Biochemist: How does a nanobody grip a surface where a few hydrophobic side chains lie among many charged ones? The target is ribonuclease P protein component 2 from Ferroglobus.

Target sequence: MRSYERLTSSFKGKKRYIALEFIGDREISREEIYEKLKEQLLELYGEFGYADFRIIQFRDNKGIISVKLRDLEKTKNAITLISDVNGTKVVPVILGVSGTIRSCRRKYLGGD

Starting nanobody: EVQLVESGGGLVQAGGSLRLSCAASGFIISLYSVYWYRQAPGKEREWVAAIVPNGVTGYADSVKGRFTISRDNSKNTVYLQMNSLKPEDTAVYYCNVRGWTTSGGTENYWGQGTQVTVSS

Predicted structure:
């Protein structure tokens, strides 16, 4: 392991939660976003386009994606390049990233 | 209590302008995504424009270049500036605020709507 990868094993297992929204003219389904993000990761990174992510909740074009910390940056990059979902033009917005789902909702999704 | 009040609608000649307001009370509007929708008689409600908390905006193709969404945090209000109005812009315009509850649900708040009528 190279020296700059000096993160602890507990840090390697850590998750991050991405709050996101897709501005567009129709409701985009959870399944559509999942498949599009997988596709975008492969288009951007080729054979290295695997990311361990899960859609925690996605409704009304807003949601939270859980991702392993090691995959955070490539997943964010892929999200920002999603400009079309099955023929619908969208504006991808990353609202923020947090260490817990509760914090993510509170900080970025209006969950008071 | 949470309240959204749209205003600024009216009758205007084609080519004219109107500015719609969506005034919020009971919450801080800048913390939420705010959408404008419209519904013409006999048609489904359609999205027009949106502004999200970090200030990114989006527009339906039919209004791009003519409408501008903006936010004034000091007045807790979102605006829709509508220029170069066409008869097909005739509709009731609705402000919609989207947020999530702390329990993980979503909240959708709608105003009562304001009528815009564009005569030829």
């Amino acid at each position: 392991m190279r020296s700059y990868e000096r993160l602890t094993s507990s840090f390697k297992g850590k998750k991050r939660y991405i709050a996101l929204e897709f501005i567009g003219d129709r409701e985009i389904s959870r399944e559509e976003i999942y498949e599009k993000l997988k596709e975008q990761l492969l288009e951007l990174y080729g054979e290295f386009g695997y990311a361990d992510f899960r859609i925690i909740q996605f409704r009304d074009n807003k949601g939270i994606i859980s991702v392993k910390l090691r995959d955070l940056e490539k997943t964010k990059n892929a999200i920002t390049l999603i400009s079309d979902v099955n023929g619908t033009k969208v504006v991808p917005v990353i609202l923020g990233v947090s260490g817990t789902i509760r914090s993510c909702r509170r900080k970025y999704l209006g969950g008071d | 209590e949470v309240q959204l009040v749209e205003s600024g609608g009216g009758l205007v000649q084609a080519g004219g302008s109107l500015r719609l307001s969506c005034a919020a009370s009971g919450f801080i509007i800048s913390l939420y995504s705010v959408y404008w929708y419209r519904q013409a008689p006999g048609k489904e409600r359609e999205w027009v424009a949106a502004i999200v908390p970090n200030g990114v905006t989006g527009y339906a193709d039919s209004v791009k270049g003519r409408f501008t969404i903006s936010r004034d945090n000091s007045k807790n209000t979102v605006y829709l500036q509508m220029n170069s109005l066409k008869p097909e812009d005739t509709a009731v315009y609705y402000c919609n605020v989207r947020g999530w509850t702390t329990s993980g649900g979503t909240e959708n708040y709608w105003g009562q709507g304001t009528q815009v009528t564009v005569s030829s």

Structural biologist: It has to cover the nonpolar patches while giving nearby charges polar partners or access to water. The complexes here are modelled and the outcomes predicted from them, with nothing measured. Numbering runs sequentially along each chain, without an antibody scheme.

Biochemist: Each variant is built on and compared with the template, the best design so far. Is binding worse or better with p.Gly58Met?

Structural biologist: Far worse, in the prediction. Gly58 in CDR2 only grazes target Ile23, and with methionine no reliable binding arrangement emerges. There may be little room for a side chain here.

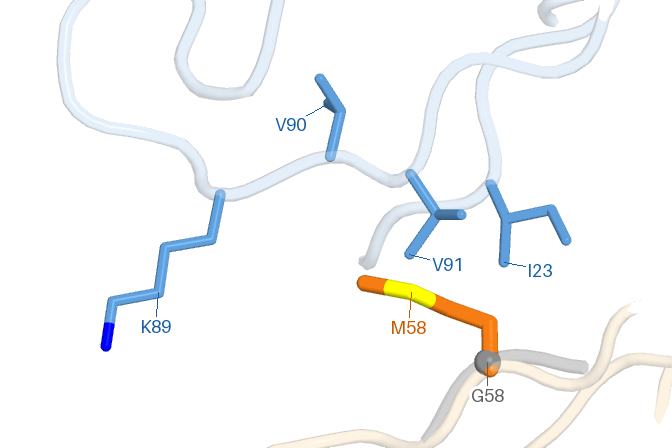
The p.Gly58Met variant is overlaid on the earlier pose, old residue gray and new orange, with target Ile23, Lys89, Val90 and Val91 blue. Here and below, any dashes link polar atoms that lie close in one sampled model; the text follows the consensus of the predictions, so the two can differ.

Biochemist: What do p.Pro53Leu and p.Gly104His together do to affinity?

Structural biologist: Predicted affinity decreases. Pro53 in CDR2 brushes target Leu95, and Gly104 in CDR3 brushes target Gln57. The variant cannot be placed confidently. Both edits add bulk and alter backbone freedom, so either could be responsible.

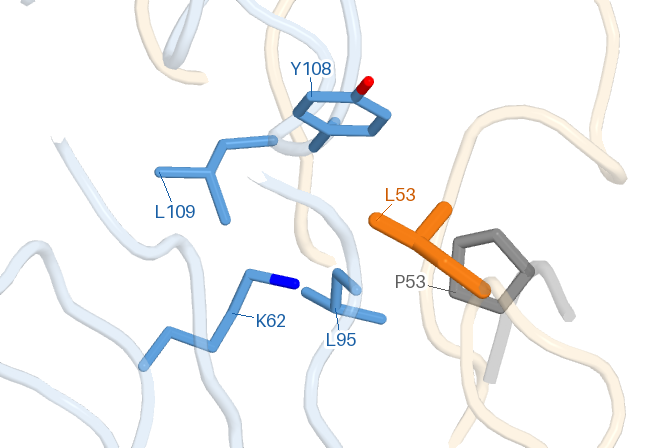
The p.Pro53Leu edit is overlaid on the earlier pose, with target Lys62, Leu95, Tyr108 and Leu109.

Biochemist: Does p.Val52Pro retain less affinity than the template?

Structural biologist: Yes, far less is predicted. Val52 in CDR2 rests against target Ile23, Val93 and Leu95, a hydrophobic patch on the strands. Proline yields no dependable complex, perhaps because it distorts the backbone and loses valine's fit.

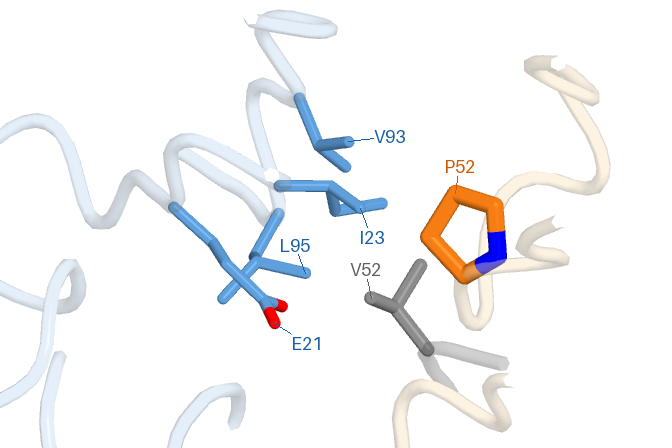
The p.Val52Pro edit appears with target Glu21, Ile23, Val93 and Leu95.

Biochemist: Is binding worse or better with p.Gly99Ala and p.Ser103Tyr?

Structural biologist: Worse, as modelled. In CDR3, Gly99 lightly touches target Leu109, while Ser103 has no steady partner. Both residues grow, but the variant's placement is too uncertain to blame either.

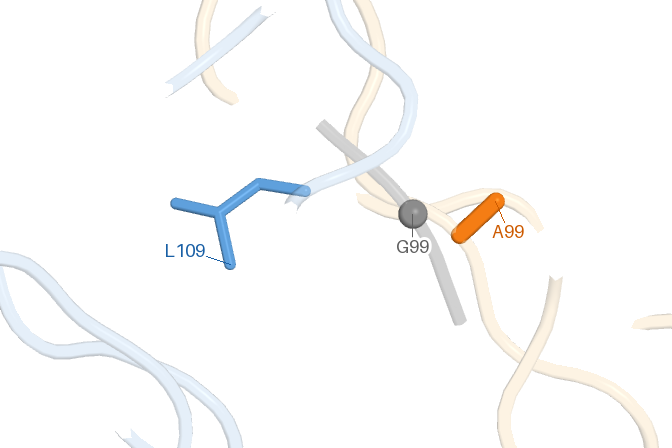
The p.Gly99Ala edit appears with target Leu109.

Biochemist: How do p.Gly58Ser and p.Ser103His affect affinity?

Structural biologist: Computed affinity falls sharply, and no convincing pose remains. Both replacements of binder Gly58 fit the idea of tight space beside target Ile23, although here the CDR3 histidine may contribute.

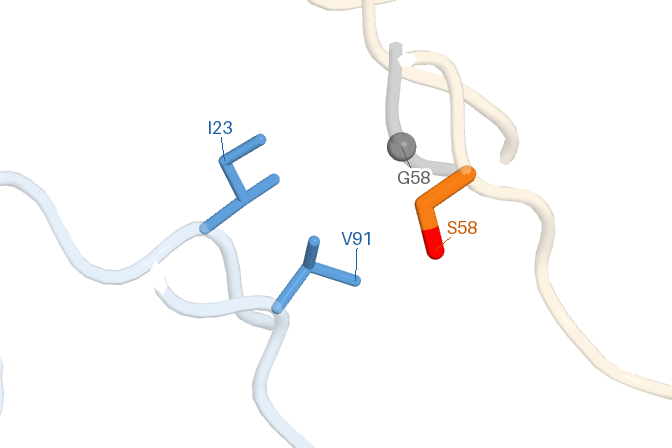
The p.Gly58Ser edit appears with target Ile23 and Val91.

Biochemist: Does p.Arg98Val retain less affinity?

Structural biologist: Yes, much less is expected. Arg98 in CDR3 only skims target Asp60 and Lys62, yet valine leaves the binder without a clear placement. Such light contacts hardly explain that; arginine may complement the aspartate's charge or support the loop.

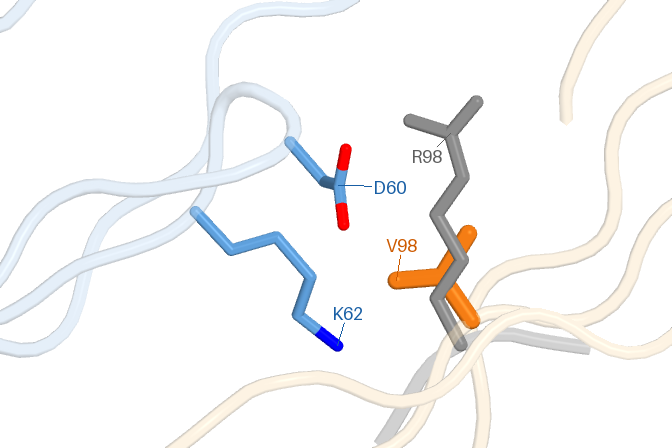
The p.Arg98Val edit appears with target Asp60 and Lys62.

Biochemist: Is binding worse or better with p.Ser33Tyr?

Structural biologist: Far worse, by prediction. Ser33 in CDR1 hydrogen-bonds to target Glu21. Tyrosine also has a hydroxyl, but gives no trustworthy complex, suggesting that its ring is too large for the serine's place.

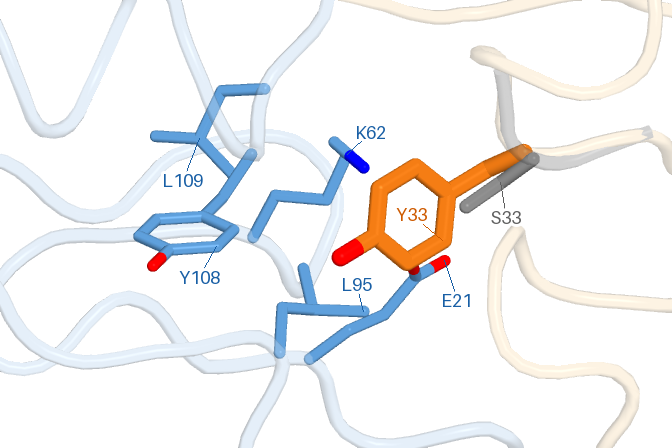
The p.Ser33Tyr variant is overlaid on the earlier pose, with target Glu21, Lys62, Leu95, Tyr108 and Leu109.

Biochemist: What is the effect of p.Tyr32Arg with p.Thr102Val?

Structural biologist: Predicted affinity increases, and both edits enter the template. In CDR1, Arg32 grazes target Gly110, as tyrosine does. In CDR3, Thr102 just reaches target Asp112, whereas Val102 settles against Gly111 and Asp112. Swapping a hydroxyl for a methyl may improve packing on the target's tail, but neither edit can be credited alone.

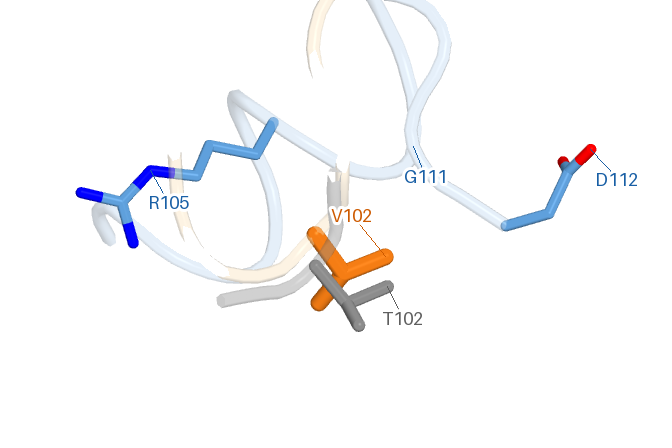
The p.Thr102Val edit appears with target Arg105, Gly111 and Asp112.

Biochemist: Does p.Thr101Ser retain less affinity than this new template?

Structural biologist: Yes, it is predicted to retain less. This CDR3 residue trades faint contacts with target Arg105 and Gly111 for one with Asp112. Binder Trp100 gains packing against target Arg59, while framework Asp61 loses its packing against target Lys89. Threonine's branch may help shape the loop, though the contacts give no clear cause.

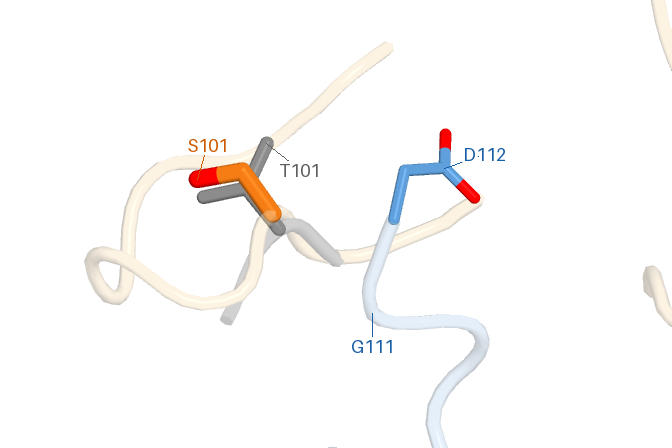
The p.Thr101Ser edit appears with target Gly111 and Asp112.

Biochemist: Is binding worse or better with p.Trp100Thr and p.Thr101His?

Structural biologist: Far worse, as computed. Trp100 in CDR3 lies against target Gln57, Lys62, Gly63, Ile64 and Leu109, and its backbone hydrogen-bonds to those of Leu109 and Gly111. The variant has no settled pose. Threonine may offer too little nonpolar surface, or the neighbouring histidine may disturb the loop.

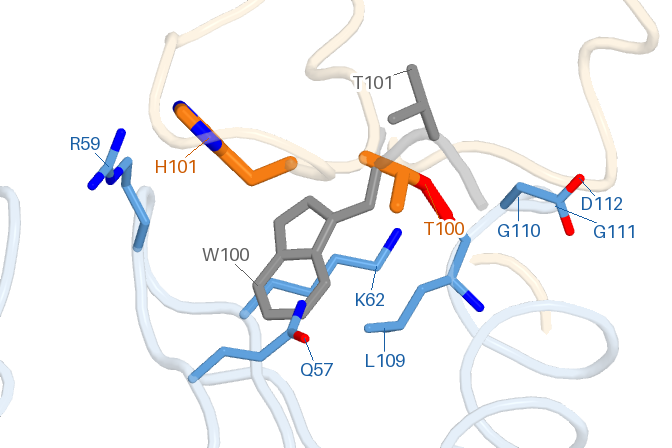
The p.Trp100Thr and p.Thr101His edits appear with target residues including Gln57, Lys62, Leu109 and Gly111.

Biochemist: How does affinity respond to p.Arg32Asn with p.Tyr35Phe?

Structural biologist: It drops steeply in the prediction, with no reliable complex. Tyr35 in CDR1 lies against target Ile23 and hydrogen-bonds to Glu21. Phenylalanine lacks the hydroxyl for that bond, a plausible cause, though replacing binder Arg32 near target Gly110 may also matter.

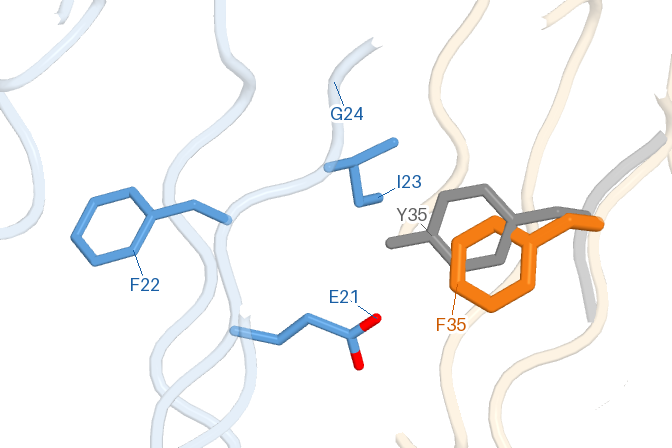
The p.Tyr35Phe edit is overlaid on the earlier pose, with target Glu21, Phe22, Ile23 and Gly24.

Biochemist: Does the variant with p.Ser103Ala and p.Gly105Asp retain less affinity?

Structural biologist: No, it is predicted to hold far more, and becomes the template. Locally, little changes: Ala103 brushes target Arg105 as serine does, and binder residue 105 still has no steady partner. Elsewhere, binder Arg32 and Pro53 now pack against target Gly110 and Leu95 respectively, and binder Arg98 hydrogen-bonds to the backbone of target Asp60. Framework Asp61 loses its packing against target Lys89. The pair may act indirectly, by steadying CDR3 or adding negative charge near a basic surface.

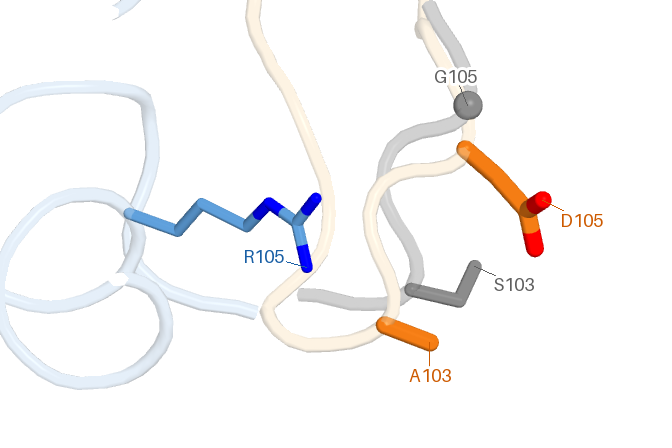
The p.Ser103Ala and p.Gly105Asp edits appear with target Arg105.

Biochemist: Is binding worse or better with p.Val102Ile?

Structural biologist: Neither; predicted binding is about the same, so valine stays. Both residues lean on target Arg102 and Arg106 and make a backbone hydrogen bond to target Arg105. Isoleucine contacts target Gly111 instead of Asp112, with no evident benefit from its extra carbon.

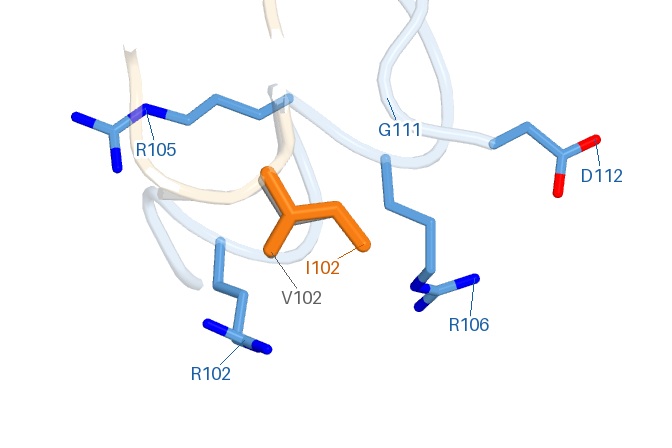
The p.Val102Ile edit appears with target Arg102, Arg105, Arg106, Gly111 and Asp112.

Biochemist: What do p.Ser33Glu and p.Tyr35Trp do to affinity?

Structural biologist: Modelled affinity decreases greatly. In the template, both CDR1 residues hydrogen-bond to target Glu21, and Ser33 also to target Lys62. The variant sits differently: Glu33 forms a salt bridge with target Lys38, and Trp35 lies against target Leu42, Gly46, Glu47, Gly49 and Tyr50. Added bulk and a negative charge facing Glu21 probably disfavor the original arrangement.

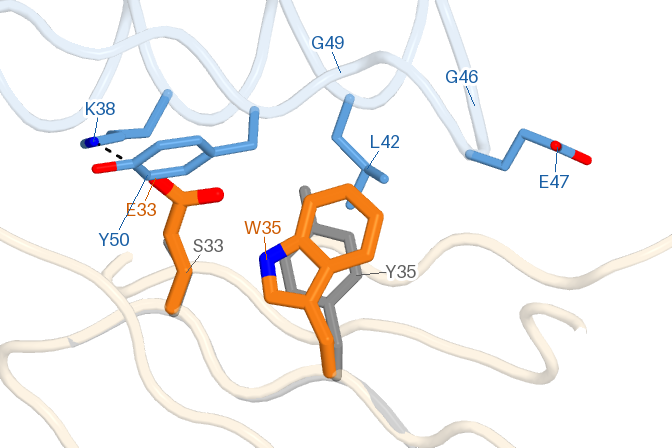
The old binder is overlaid on the new pose of p.Ser33Glu and p.Tyr35Trp, with target residues including Lys38, Leu42 and Tyr50.

Biochemist: Does p.Val52Thr with p.Val102Ser retain less affinity?

Structural biologist: Yes, far less is expected. Thr52 keeps target Ile23 and Val93 but loses valine's packing against Glu21 and Leu95. Ser102 merely skims target Arg105 and Asp112, giving up the arginine packing and backbone hydrogen bond. Both sites seem to prefer nonpolar side chains, though their contributions cannot be separated.

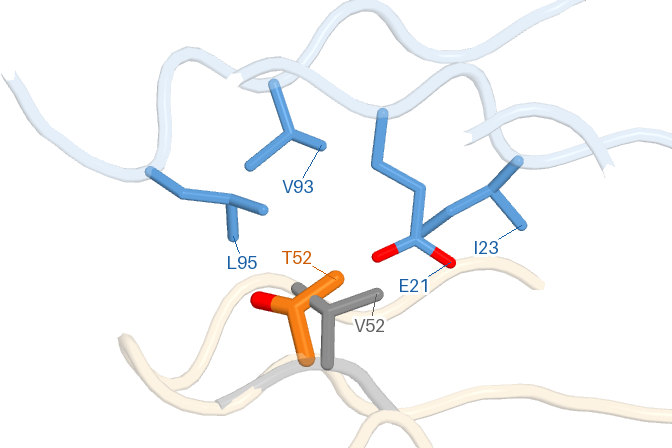
The p.Val52Thr edit appears with target Glu21, Ile23, Val93 and Leu95.

Biochemist: Is binding worse or better with p.Trp100Ile?

Structural biologist: Better, by prediction, and the edit is kept. Ile100 preserves contact with target Gln57, Lys62 and Leu109, including the backbone hydrogen bond to Leu109. It gives up target Gly63 and Ile64 and gains Arg105. An aromatic ring therefore seems unnecessary; a compact hydrophobic group may fit better between leucine and the carbon stretches of lysine and arginine.

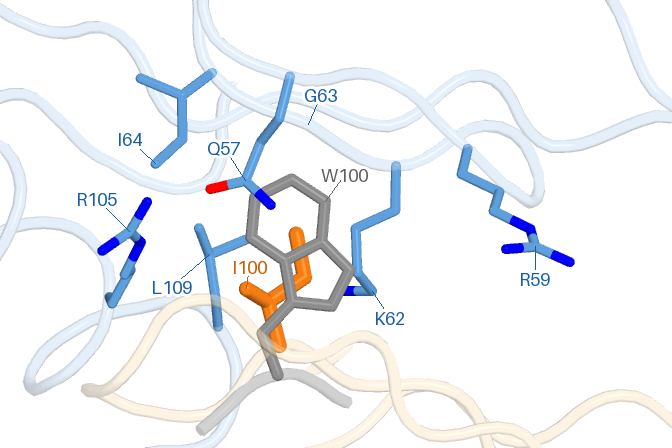
The p.Trp100Ile edit appears with target residues including Gln57, Lys62, Arg105 and Leu109.

Biochemist: Which design is best overall?

Structural biologist: The one carrying p.Tyr32Arg, p.Trp100Ile, p.Thr102Val, p.Ser103Ala and p.Gly105Asp. It is predicted to bind far better than the start, with a confidently modelled interface.

Final sequence: EVQLVESGGGLVQAGGSLRLSCAASGFIISLRSVYWYRQAPGKEREWVAAIVPNGVTGYADSVKGRFTISRDNSKNTVYLQMNSLKPEDTAVYYCNVRGITVAGDTENYWGQGTQVTVSS

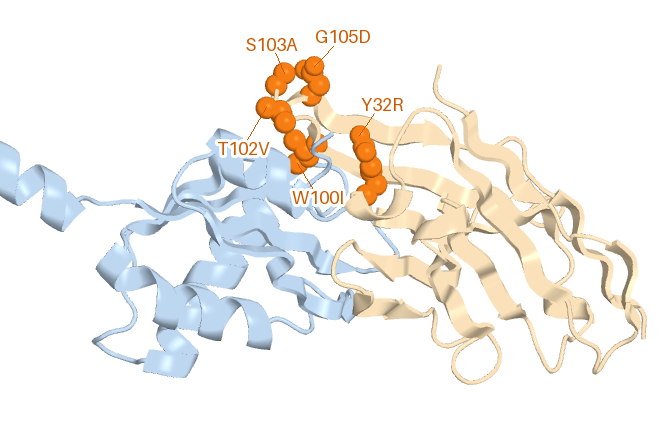
The whole final complex shows the target in pale blue and the binder in pale orange, with side chains that differ from the start as orange spheres.

Biochemist: What does this target want from a binder?

Structural biologist: On the strands, the predictions favor nonpolar cover from binder Val52, Pro53, Val56 and framework Trp47 around target Ile23, Val93 and Leu95. Beside that patch, they favor the hydroxyls of binder Ser33 and Tyr35 as partners for target Glu21.

Toward the target's helix, they favor branched hydrophobic side chains in CDR3: isoleucine at 100, and valine or isoleucine at 102. Ala103 and Asp105 are favored as a pair, despite little direct contact. Polar contacts complete the final model, with binder Arg98 and Asn108 hydrogen-bonding to target Asp60, and binder Arg32 and Asp61 forming salt bridges with target Asp112 and Lys89 respectively.

In the binder, the predictions argue against a side chain at 58, bulk at 33, proline at 52, valine at 98 and serine at 101. Less certainly, because the evidence comes from paired edits, they discourage removing the Tyr35 hydroxyl or putting small polar residues at 52, 100 and 102.